Engineer: The target is a blue light sensor protein from Comamonadaceae: MNNEVLSQFAYHSTLAGGHGATCVGAIIKAARAFNATHGITGVLLFDGERFCQYIEGAPGALDTLVRRIRRDARHKDVVTLLHEPLYGGRRYPSWSMAFSDVDEDAIIGQMMASTPHAALALLKDRHLTLDIG

The starting nanobody, numbered sequentially along its chain, is: DVQLQESGGGSVQAGGSLTLSCTASGLPYRGYAMGWYRQAPGKERELIATIFRSRSPTYKDSVQGRFIITRDNTGDNTKSTVTLQMNRLKPEDTAVYYCNTFHILTEEHTWGQGTRVTVSS

Here is the predicted structure of the unmutated complex.
């Protein structure tokens, strides 16, 4: 039955000044707990300065999370790549994350330079070494 | 296992400079921050500077603008060297400086043996 349309959101952002990589672990820990509890799936990339994330889930839970992401002072320059309904089911089985290497940071840069659907295709086709699966 | 080799340190007059170096081996490139803490006599160990990969350095306010941390990851991503350039040193910078690695997901620390820095008036 396809009577539940999901929501999806993708963005990139930059770690805010005054925050170091040591506080990112706390951010990721909290995100993992929240996303597991609220049925949010997707993937987060972090390269040491920039975040890029795709998330999907029930519209209410996802829209609440999107508002929290946009208000979070621990990052800045939040640019929405995609925020729309998702038909046809989830793209990810769980929420996971990967550290992106700085010198090999083609995926975040490529996604930032792409149209929203091209960015999602890049992310889906990319073989990521997950750090939290 | 992560292994740390520290070098540098010593004695200098106020206003002088010193460079500390730390090489971490057995360190997967992914997920680890590196940096320095220091401990003055009778004080708690305090964080001075951190860097993740070769980006996003952060500093304690009292050293901001005087200390510069950089990180170089060599070859096969099994070694990282961090350097702390300490400029315009003050007597209050006198402490034992500890190289540190921190895995940001597991929150596990590994510590160096410590390097004494003494700044004379």
């Amino acid at each position: 039955m396809n009577n539940e349309v999901l929501s999806q959101f993708a963005y990139h952002s930059t770690l805010a000044g005054g925050h170091g990589a040591t506080c990112v672990g706390a951010i990721i820990k909290a995100a993992r707990a929240f996303n597991a509890t609220h049925g949010i799936t997707g993937v987060l990339l972090f390269d040491g300065e920039r975040f890029c994330q795709y998330i999907e889930g029930a519209p209410g839970a996802l829209d609440t999370l999107v508002r929290r992401i946009r208000r979070d002072a621990r990052h800045k320059d939040v640019v929405t790549l995609l925020h729309e309904p998702l038909y046809g089911g989830r793209r990810y089985p769980s929420w996971s994350m990967a550290f992106s290497d700085v010198d090999e940071d083609a995926i975040i840069g490529q996604m930032m330079a792409s149209t929203p659907h091209a960015a999602l295709a890049l992310l889906k086709d990319r073989h990521l070494t997950l750090d939290i699966g | 296992d992560v292994q740390l080799q520290e070098s540098g340190g010593g004695s200098v007059q106020a206003g002088g400079s010193l460079t500390l170096s730390c090489t971490a081996s057995g360190l997967p490139y992914r997920g680890y921050a590196m940096g320095w803490y220091r401990q003055a006599p009778g004080k708690e160990r305090e964080l001075i500077a951190t860097i993740f990969r070769s980006r996003s350095p952060t500093y304690k306010d009292s050293v901001q603008g005087r200390f510069i941390i950089t990180r170089d990851n060599t070859g096969d991503n099994t070694k990282s060297t961090v350097t702390l350039q300490m400029n315009r040193l003050k007597p209050e910078d006198t402490a034992v400086y500890y190289c540190n690695t921190f895995h940001i997901l597991t929150e596990e620390h590994t510590w160096g043996q410590g390097t004494r820095v003494t700044v004379s008036s």

Analyst: Every structure and effect on binding here is a computed prediction, plausible perhaps, but not measured.

Engineer: What do Y29T in the binder's CDR1 and I104F in CDR3 do?

Analyst: The pair scores below the starting design. Binder Y29 has no stable contact, while I104 rests on the target's V24 and F99. The variant cannot be placed with confidence, so neither substitution can be singled out.

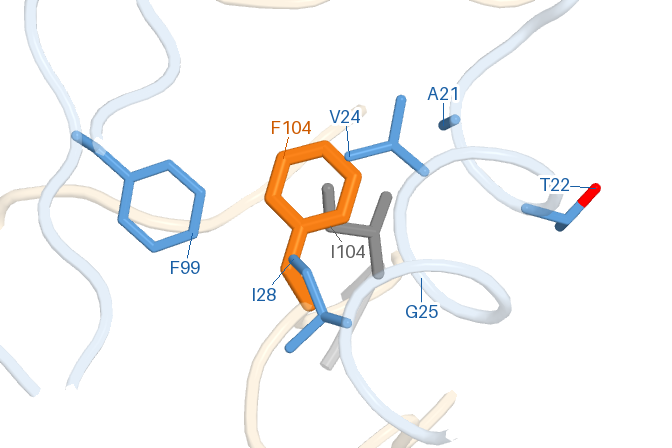
I104F near target V24, I28 and F99, with the old side chain gray, the new one orange and target residues blue. Here and below, any dashes link polar atoms that lie close in one sampled model; only those that persist from model to model count as bonds in the text.

Engineer: What about R53Y in CDR2 with L105S in CDR3?

Analyst: That scores above the start and becomes the parent sequence. Binder position 53 trades a salt bridge with target D101 for packing on G48, S100 and D101, plus a hydrogen bond to the S100 backbone. The small, polar S105 gives up leucine's contacts with target I28, D131 and I132, keeps F99 and hydrogen-bonds to R32. Either substitution could account for the gain.

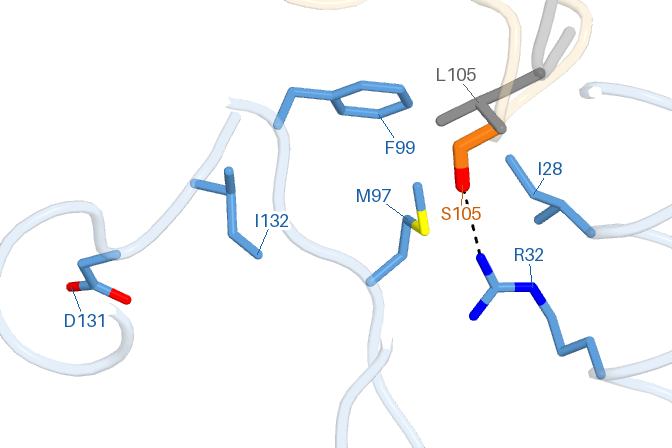
L105S beside target I28, R32, F99 and D131.

Engineer: And Y29R with A33G, both in CDR1?

Analyst: They score level with the parent sequence, which stays. Binder position 29 exchanges a hydrogen bond to target D101 for a salt bridge with E104, while G33 loses alanine's faint contact with target A21. The effects may be small or may cancel.

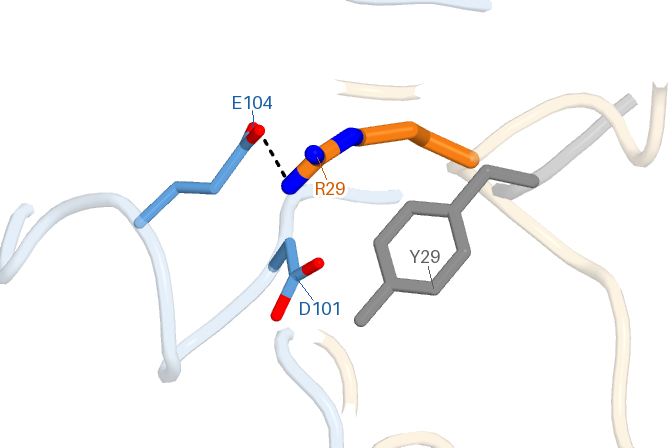
Y29R with target D101 and E104.

Engineer: How does R55F in CDR2 fare?

Analyst: It scores below the parent sequence. Binder R55 forms salt bridges with target E49 and D103 and lies against V102. Phenylalanine yields no reliable pose, presumably because an uncharged ring cannot pair with those acids.

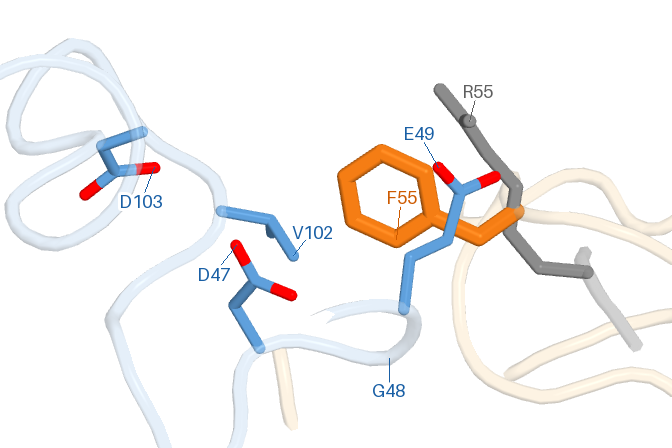
R55F near target E49, V102 and D103.

Engineer: What happens with I104W in CDR3?

Analyst: The design scores far below the parent sequence. Binder I104 fits against the target's hydrophobic A21, V24 and F99. With tryptophan the pose is uncertain, and its double ring may be too bulky for that patch.

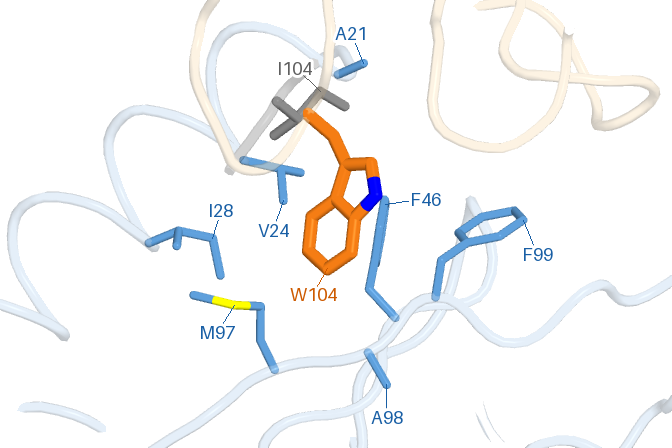
I104W among target A21, V24, F46 and F99.

Engineer: And Y29K alone in CDR1?

Analyst: This one scores above the parent sequence and replaces it. Binder K29 leaves target D101 for a salt bridge with E104. Elsewhere, binder S54 gains a backbone hydrogen bond with target D103, and binder F102 meets target T22. A positive charge plausibly suits this acidic loop, though arginine made the same bridge without a gain when paired with A33G.

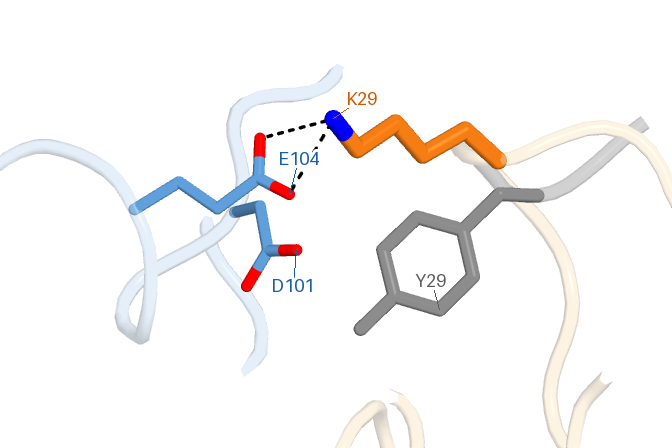
Y29K beside target D101 and E104.

Engineer: What does I104F do by itself in CDR3?

Analyst: It scores below the parent sequence. The ring touches the same target residues as isoleucine: A21, V24, F46 and F99. However, binder K29 loses its salt bridge, and binder S105 loses target R32 and F99. Taken with tryptophan, this suggests that a large aromatic here disturbs the surrounding fit.

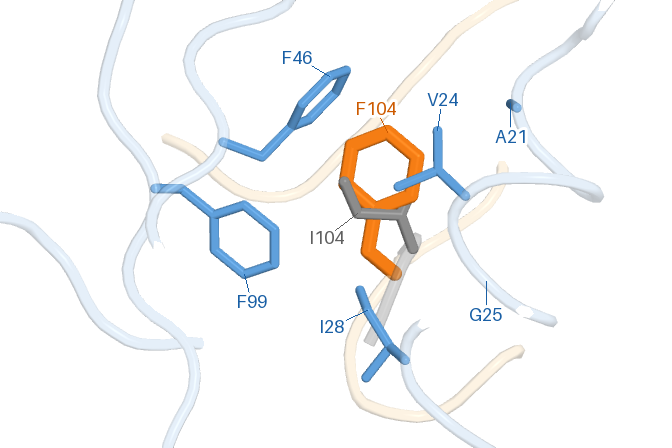
I104F against target A21, V24, F46 and F99.

Engineer: How about P57A in CDR2 with H103R in CDR3?

Analyst: Together they score far above the parent sequence, and both are carried forward. Their own contacts don't explain it: binder position 57 has no lasting contact before or after, and R103 loses histidine's packing on target F99. Nearby, binder F52 gains target L15, and S54 takes over from Y53 in packing on target G48. Removing the rigid proline might let CDR2 settle differently, but neither substitution is tested alone.

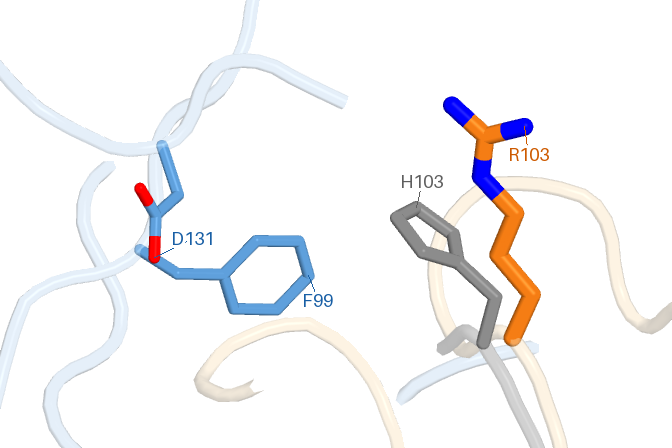
H103R near target F99 and D131.

Engineer: What comes of F52Y and S54K, both in CDR2?

Analyst: That round scores below the parent sequence. Binder F52 nestles among target L15, G20, A21, V24, F46 and G48. Tyrosine keeps only F46 and G48, adding a hydrogen bond to the S100 backbone, so its hydroxyl may suit this largely nonpolar site poorly. Binder K54 loses serine's hydrogen bond to the target's G48 backbone and only grazes D103. Either loss could matter.

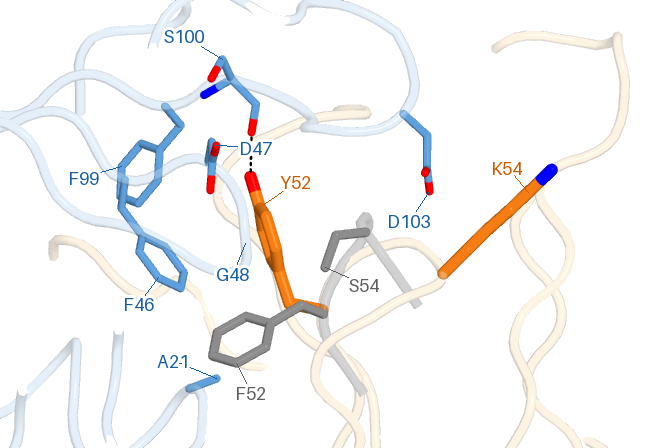
F52Y and S54K near target A21, F46, G48, S100 and D103.

Engineer: And S54G in CDR2 with T106S in CDR3?

Analyst: These score below the parent sequence. Binder G54 loses both the packing and the hydrogen bond at target G48, while position 106 has no consistent contact either way. That points tentatively to the glycine.

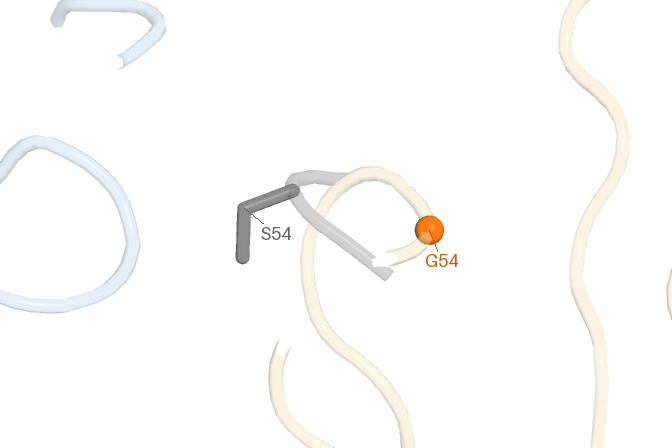
S54G, with the old binder laid onto the new pose and no target residue close enough to draw.

Engineer: What about S54R in CDR2 with E107R in CDR3?

Analyst: The result scores below the parent sequence. Binder R54 lets go of target G48 and merely brushes D103. Binder E107 has a salt bridge with the target's K29, and arginine instead puts two positive charges close together. Both changes look unfavorable, though their shares are unknown.

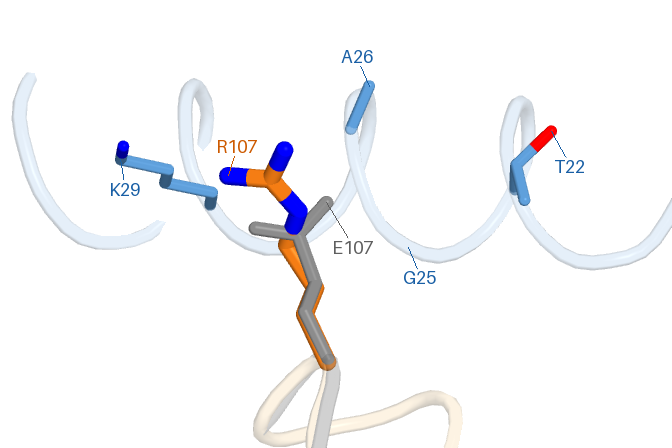
E107R beside target G25 and K29.

Engineer: How do F52Y in CDR2 and F102Y in CDR3 fare?

Analyst: They score far below the parent sequence. Binder F52 occupies its nonpolar site, and F102 lies on target A21 and T22. With a hydroxyl added to each ring, no trustworthy pose emerges. Burying polar groups could be costly, but the two effects cannot be separated.

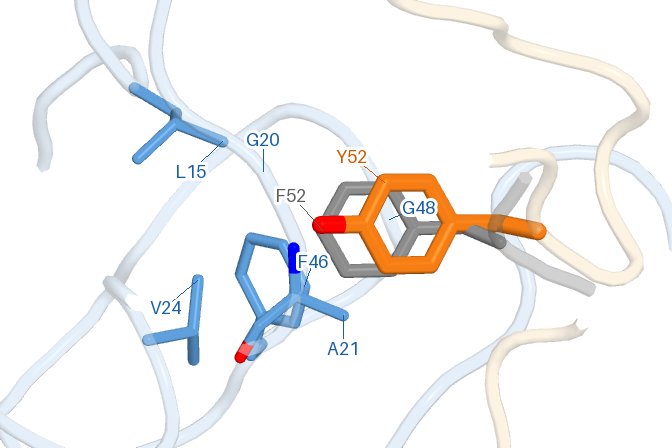
F52Y among target L15, A21, V24 and F46.

Engineer: And S54G on its own in CDR2?

Analyst: It scores below the parent sequence, so glycine is enough to cause a drop without T106S. The hold on target G48 disappears, and a new salt bridge from binder R55 to target E49 doesn't compensate. Serine's short reach to the G48 backbone probably matters, since glycine, lysine and arginine all lose that bond.

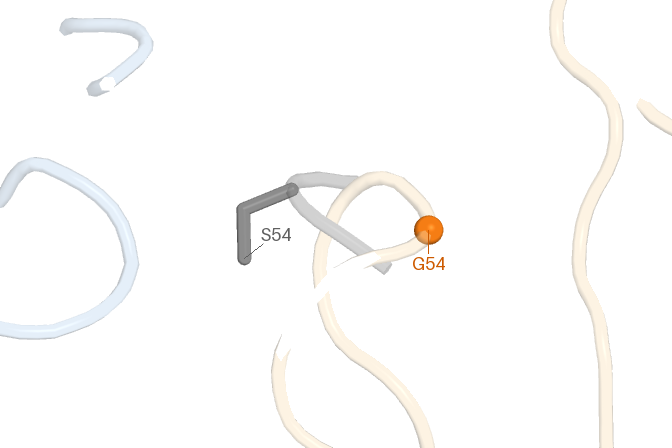
S54G, with the old binder overlaid on the new pose and no target residue near enough to show.

Engineer: What do Y53R in CDR2 and E107V in CDR3 give?

Analyst: That combination scores far below the parent sequence. Binder Y53 packs on target D101 and E104 and hydrogen-bonds to the latter, while arginine forms salt bridges with both. Binder V107 touches target G25 and K29 but cannot pair with the lysine's charge. Losing that bridge, the tyrosine ring or both may outweigh the new bridges.

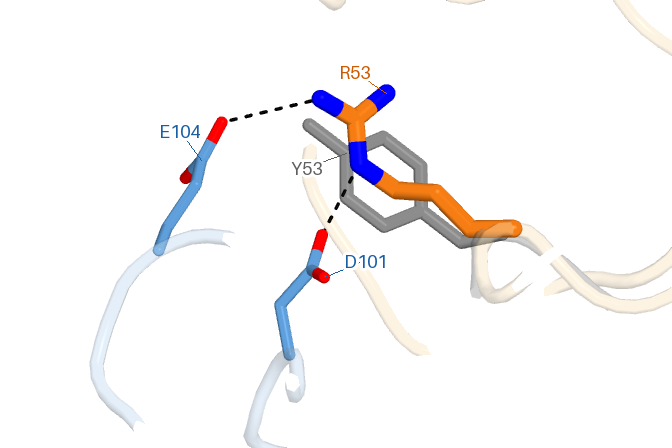
Y53R with target D101 and E104.

Engineer: And Y53R with S56A, both in CDR2?

Analyst: This also scores far below the parent sequence. Binder R53 bridges to target D101 but no longer holds E104, and position 56 only skims target G48 as either residue. Binder F52 also loses target L15 and V24. Two large drops sharing Y53R suggest that tyrosine fits the loop better, though neither isolates it.

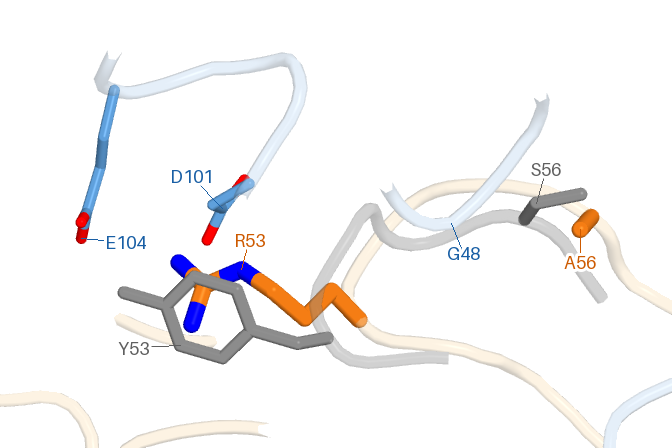
Y53R and S56A near target G48, D101 and E104.

Engineer: What about K29Y in CDR1 with S105L in CDR3?

Analyst: Restoring those starting residues scores far below the parent sequence. Binder K29 no longer has a stable contact in the parent, whereas tyrosine packs on target F99 and D131. Binder S105 touches target F99 and G133, while leucine reaches I28, M97, F99 and D131. Despite that added packing, binder R30, S54 and T58 each lose contact with part of the target, so the bulkier pair may shift the whole binder.

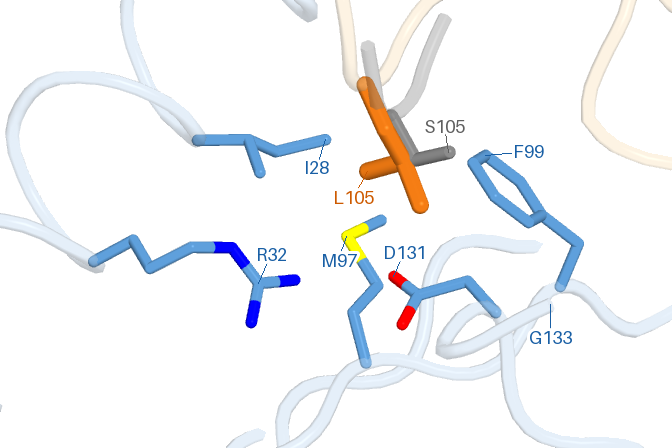
S105L among target I28, M97, F99 and D131.

Engineer: Which design comes out best?

Analyst: The one carrying Y29K, R53Y, P57A, H103R and L105S. It scores far above the start, with a confidently predicted interface: DVQLQESGGGSVQAGGSLTLSCTASGLPKRGYAMGWYRQAPGKERELIATIFYSRSATYKDSVQGRFIITRDNTGDNTKSTVTLQMNRLKPEDTAVYYCNTFRISTEEHTWGQGTRVTVSS

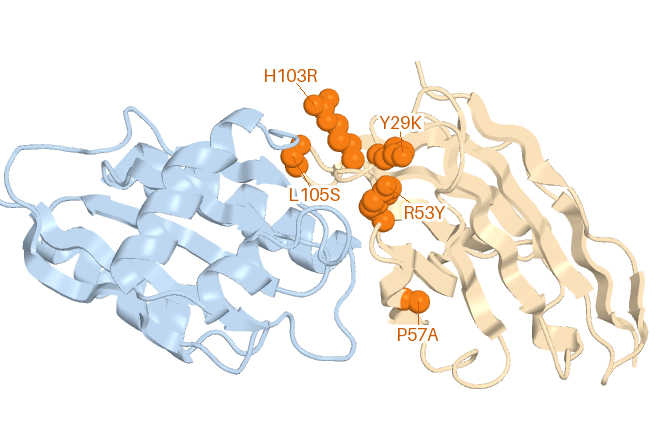
The whole final complex, with the target pale blue, the binder pale orange and side chains that differ from the start as orange spheres.

Engineer: So what does this target want from a binder?

Analyst: The predictions favor a nonpolar center, with binder F52 and I104 on the patch around target A21 and V24, and binder F102 against target A21 and T22. Isoleucine is preferred to larger aromatics at 104, and variants with tyrosine at 52 fare worse.

Around that center, they favor complementary charges: binder R30 and R55 toward the target's acidic stretch from D101 to D105, and binder E107 opposite target K29. Binder S54 and T58 hydrogen-bond to the target backbone at G48 and H19. Lysine is favored over tyrosine at binder position 29, despite lacking a final contact. Y53 with S105, and A57 with R103, are supported as pairs.

The predictions argue against removing the charge at binder position 55 or the serine at 54 and, less directly, against arginine at 53, losing the acid at 107 or restoring leucine at 105. Extra packing or salt bridges alone do not ensure better predicted binding.